# Mutations in a minibinder against a CopG family protein

The binder covers a largely helical surface of its target, a CopG family ribbon-helix-helix protein from Paracoccaceae. Arginines and aliphatic side chains line this surface, with loops at its edges. The 93-residue binder meets it with helices 1 and 2. All structures and binding effects described here are computed, and none has been measured.

Target sequence: MSYILKLPAERGEQLRQIAAAKNKTVPEIIGDYIRAEIDAQTIPADLPGVEVETTPSELKIIMPGFEGAVPLSQVRILTSALRRADDEAAPEGKEHIRNLRAGIAALSGVSVKRMGGGLKLVSPITGRKYPMAFGVAADLADQIDRATE

Starting binder sequence: NNSEEKEKKLIKLIDYLEEDIELVEEAIKSDKEELKKAEASSDSDEARIKYLKSDIKALEELLKEIKEALKETKEELRRNREEMARRREEGEQ

Co-folded model of the target and the binder:
Amino acid sequence: MSYILKLPAERGEQLRQIAAAKNKTVPEIIGDYIRAEIDAQTIPADLPGVEVETTPSELKIIMPGFEGAVPLSQVRILTSALRRADDEAAPEGKEHIRNLRAGIAALSGVSVKRMGGGLKLVSPITGRKYPMAFGVAADLADQIDRATE
Amino acid sequence: NNSEEKEKKLIKLIDYLEEDIELVEEAIKSDKEELKKAEASSDSDEARIKYLKSDIKALEELLKEIKEALKETKEELRRNREEMARRREEGEQ
């Protein structure tokens, strides 16, 4: 679910100027600031509305409208997919390889598929999907790492 | 240019596929260790044993596909490098 923020016009323009100067989008600039505040411990690192639970055999991810689970042995496969989605490169004619890599976690009931300027989590069992920005996906990977330490 | 950009993408894909192989091999090893423990235990759940065997089989099939993709990608990189070398020789004429 997206979130809409109304800003004074001057602040909106300043954000666009910062984004242009850094060769980033405005959502990326805002995400960078939020990550800095998390690093400073101003707010918790865990994503709001996202629960990550472990059992002896699997890791469960629970968020609004989506639930998925992976075997503990495949957790690093999932976190790698979450972190690499933004930097996935495939030459023309290699779509089957990109699909293979994007679907590695599908064996476990959660797959990561690139879409537009972000990605979506997909449950192959339920068909449910949860879209997220690349930066949010990286934060989810960190949250998963913390839950499985 | 297109050929140099394609080379960078192929090298990056090879790196990711090699990492994927390592991760899947680690998952298989972990599942096999858990299967060995489960089979040795007198109070182990038969459903868990069946799940682990099925998961190992699926991971081993995935590993084979990733290794084939890596081989294919390495061959494409070699062909792209040969094409770039040919273009440079033609451009020097």

Each design is compared with the baseline, the best binder up to that point. Mutated positions always belong to the binder.

## D20->E

In helix 1, D20 forms salt bridges with target R84 and R101 and rests against I104. Lengthening it to glutamate is expected to hurt greatly, and the mutation is dropped. No reliable bound arrangement emerges. Since the charge is preserved, the arginines probably need the carboxylate at aspartate's shorter reach.

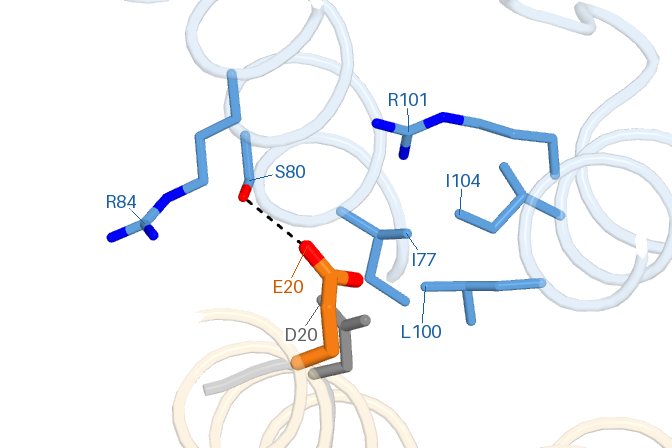
D20->E near target R84, R101 and I104, with the old side chain gray, the new one orange and target residues blue. The close-ups each come from a single predicted structure, whose polar contacts are dashed; the text goes by what most predictions agree on, which may be fewer bonds.

## E19->W

The neighboring E19 also pairs with target R84. A large loss in binding is expected from tryptophan here, so glutamate stays. The mutant cannot be placed on the target with confidence; the missing charge, the bulky ring or both may be responsible.

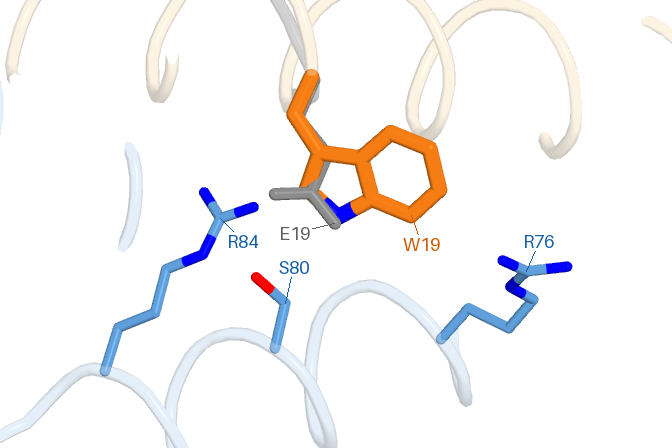
E19->W beside target R76, S80 and R84.

## D55->Q

D55, in helix 2, makes a hydrogen bond to target Q74. Glutamine is expected to help greatly, and this design becomes the baseline. Q55 only grazes target Q74 and L107, while binder Y16 gains contact with target A89. These contacts hardly explain so large a gain, though removing a charge beside the nonpolar L107 may contribute.

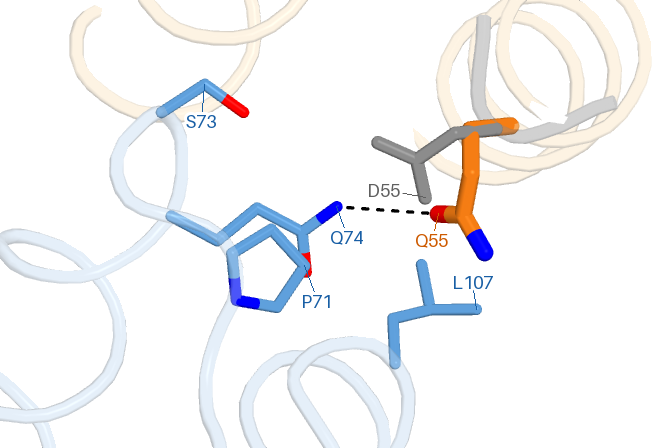
D55->Q with target Q74 and L107.

## L13->Q

In the baseline, L13 of helix 1 lies against target I97 and R101. Replacing it with glutamine is expected to help, and the mutation is carried forward.

Q13 touches target A89 instead. Binder Y16 gains contact with target A90 and P91, and binder L17 with P91, while binder K9 and L10 leave P91 and K12 stops packing against target D87. The benefit may come from how helix 1 settles against this loop.

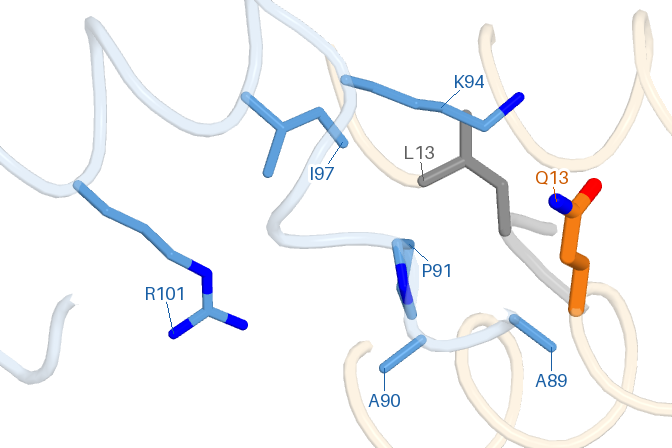
L13->Q among target A89, P91, I97 and R101.

## L23->V

Midway along helix 1, L23 sits against target R76 and I77. Valine is expected to hurt, and leucine is retained. V23 keeps the same partners, so the contacts give no clear explanation. A shorter, β-branched side chain may fill the space less well and is generally less favorable in a helix.

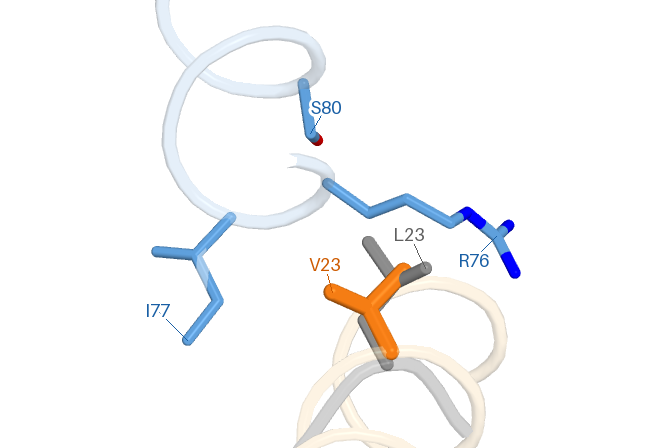
L23->V against target R76 and I77.

## A27->Y

One turn further on, the small A27 touches target S73. Tyrosine is expected to hurt badly and is not adopted.

Y27 hydrogen-bonds to target Q74 and contacts Q74, I77 and L107, but the binder shifts. Its K9, K12 and Y16 all lose target A89, although K12 gains packing with target D87, and Y16 gains R101 and a backbone hydrogen bond to R84. The ring seems too large to fit without disturbing the far end of the helix.

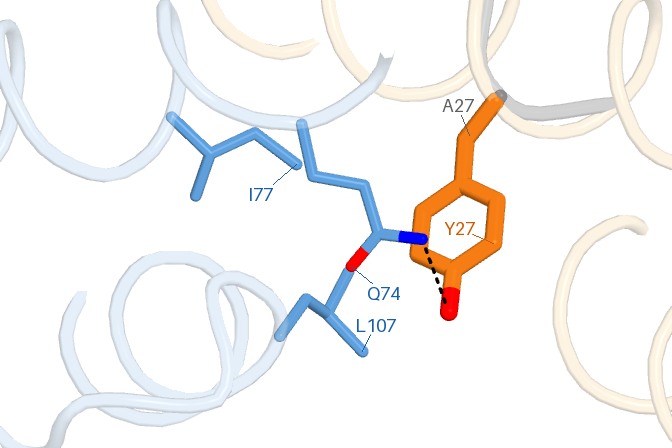
A27->Y near target Q74, I77 and L107, with the old binder superimposed on the new pose.

## D20->L

This design puts leucine in place of D20, the partner of target R84 and R101. The mutation is expected to hurt severely, and the baseline stands. As with glutamate, no dependable complex is predicted. Leucine branches like aspartate but cannot pair with arginine, so the two results suggest that both charge and length matter.

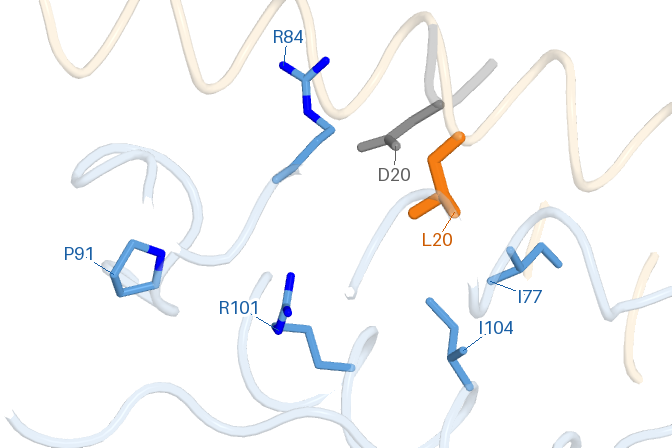
D20->L with target R84, R101 and I104.

## Y16->L

Y16 of helix 1 spreads across target R84, D87, A89, A90 and P91, and hydrogen-bonds to D87. Leucine is expected to hurt greatly, so tyrosine remains.

L16 contacts only R84, with packing and a backbone hydrogen bond. Binder K9, L17 and E65 lose target A89, P91 and H96, respectively, although binder E76 gains a salt bridge to target K94. The broad ring and its hydroxyl probably anchor the binder to the loop.

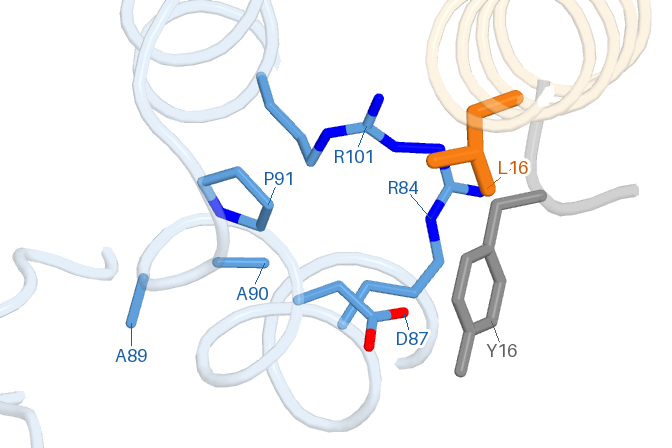
Y16->L with target R84, D87, A89, A90 and P91.

## L59->V

L59, in helix 2, makes only glancing contact with target Q74 and I104. The change to valine is expected to hurt and is discarded. V59 nevertheless packs against I104, and binder K12 regains packing with target D87. The interface does not account for the loss, which may reflect poorer helix formation or packing within the binder.

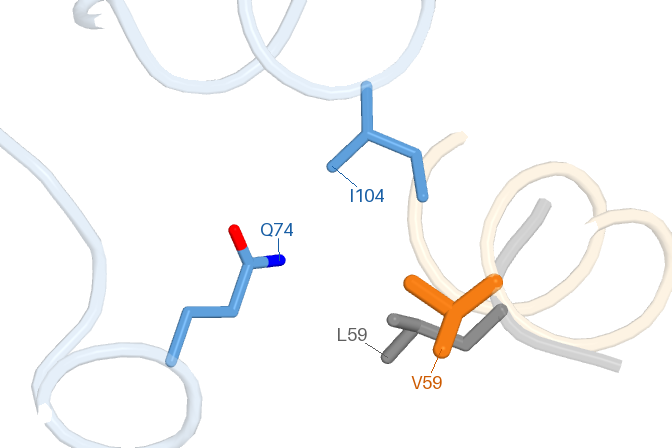
L59->V near target Q74 and I104.

## S54->R

S54 of helix 2 just brushes target L107. Arginine is expected to make little difference, and serine is kept. R54 touches L107 just as lightly, suggesting that this position lies at the edge of the interface.

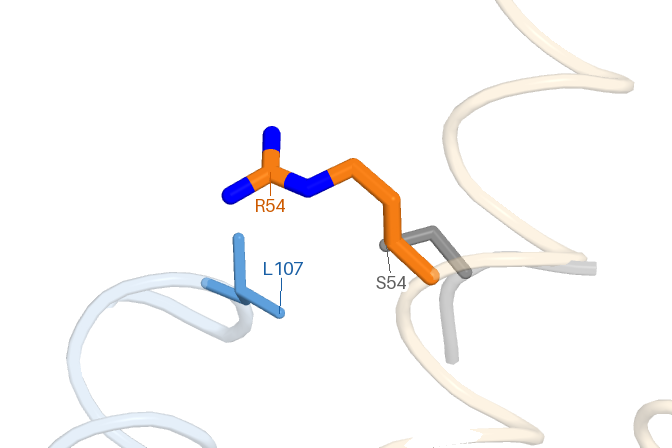
S54->R beside target L107.

## Q55->M

In the current baseline, Q55 rests on target L107. Methionine is expected to help, and it enters the baseline. M55 reaches target Q74, L107 and S108, and binder Y51 now also lies against L107. A long, flexible, nonpolar side chain plausibly covers this patch better than an amide does.

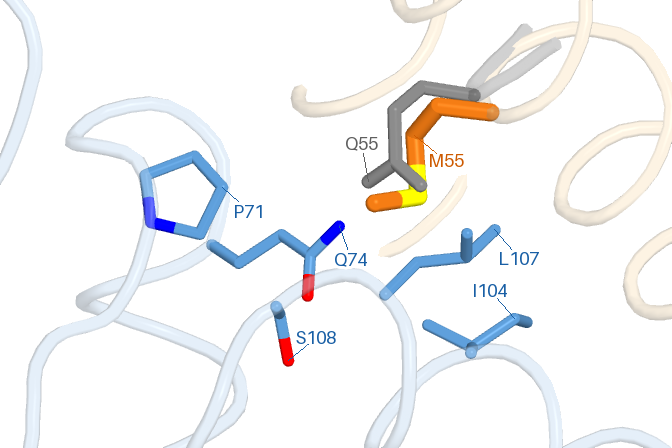
Q55->M with target Q74, L107 and S108.

## M55->A

Here alanine replaces M55, which spans target Q74, L107 and S108. The truncation is expected to hurt, so methionine stays. A55 scarcely reaches L107, and binder Y51 loses a hydrogen bond to that residue's backbone. Together with aspartate and glutamine, this suggests that the site favors length as well as nonpolar character.

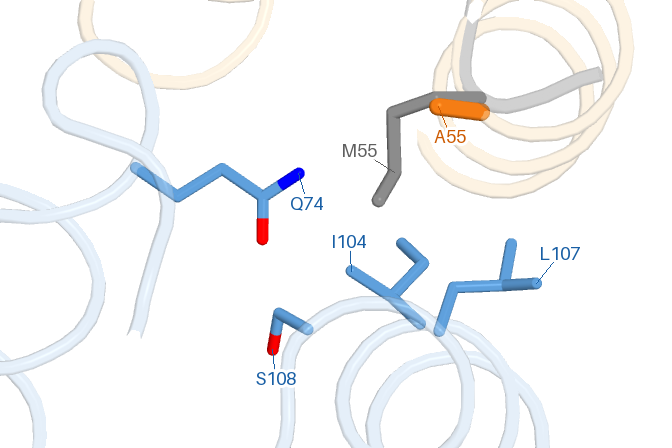
M55->A with target Q74, L107 and S108.

## K12->R

Early in helix 1, K12 forms a salt bridge with target D87 and touches A89. With arginine, binding is expected to stay about the same, and the baseline is unchanged. R12 keeps the A89 contact but lacks the salt bridge, which therefore appears to contribute little.

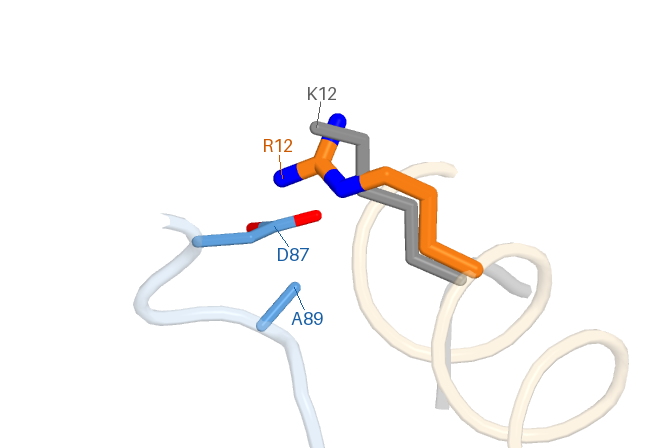
K12->R near target D87 and A89.

## E26->L

E26 of helix 1 is paired with target R76 in a salt bridge. Leucine is expected neither to help nor to hurt appreciably and is not carried forward. L26 has no persistent contact with the target. The lost ion pair may be worth little because water competes for exposed charges.

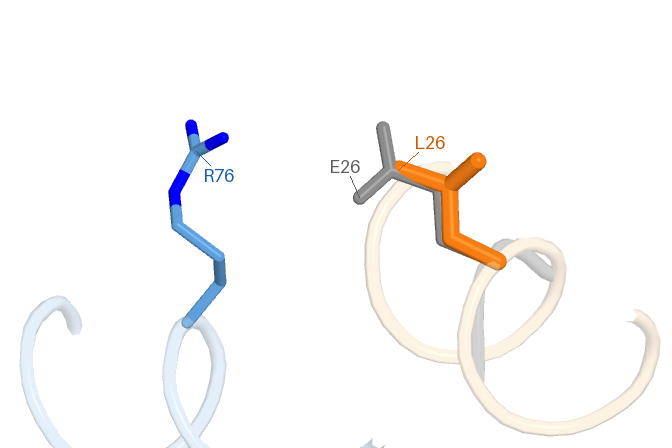
E26->L beside target R76.

## E65->S

In helix 2, E65 lies along target H96, I97 and L100. No clear effect is expected from serine, and glutamate is retained. S65 hydrogen-bonds to H96 and still touches I97, but loses L100, while binder M55 loses target Q74. The new bond may offset the reduced packing.

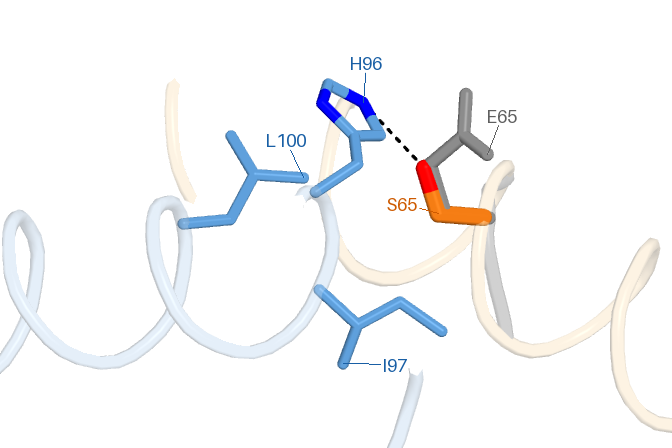
E65->S with target H96, I97 and L100.

## S30->A

Near the end of helix 1, S30 touches target S73. Alanine is expected to leave binding essentially unchanged, so serine stays. A30 makes the same contact, implying that the hydroxyl is dispensable.

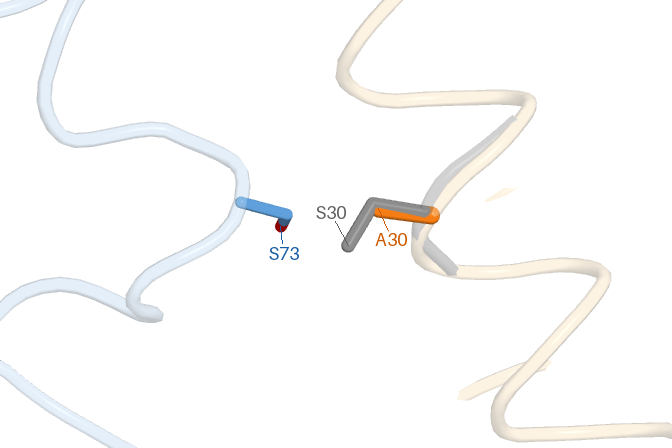
S30->A next to target S73.

## The final design

The best design carries L13->Q and D55->M, the latter reached by way of glutamine. It is predicted to bind far better than the starting binder, and its interface is modelled with confidence.

Final binder sequence: NNSEEKEKKLIKQIDYLEEDIELVEEAIKSDKEELKKAEASSDSDEARIKYLKSMIKALEELLKEIKEALKETKEELRRNREEMARRREEGEQ

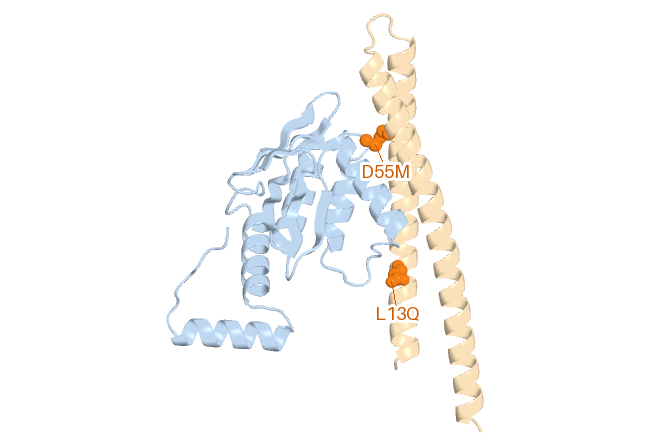
The final complex, with the target pale blue, the binder pale orange and the side chains that differ from the start shown as orange spheres.

## What the predictions favor on this target

The predictions place the most sensitive part of the interface around target R84, R101 and the loop from D87 to P91. They favor aspartate at binder position 20 to bridge the arginines, glutamate over tryptophan at 19 to pair with R84, and tyrosine at 16 to cover the loop and hydrogen-bond to D87. At nearby position 13, glutamine is preferred to leucine.

On helix 2, the favored side chain at 55 is long and nonpolar, with methionine reaching across target Q74, L107 and S108. Leucine is preferred to valine both at 59, near target I104, and at 23, against target R76 and I77. Position 27 appears to need a small residue facing target S73.

Binder positions 12, 26, 30, 54 and 65 each tolerate the one substitution tried, so a salt bridge alone does not mark a position as important. The predictions argue against disturbing the acidic pair at 19 and 20, removing the ring at 16, putting aspartate or alanine at 55, and adding bulk at 27, where new local contacts come with a shift of the whole binder.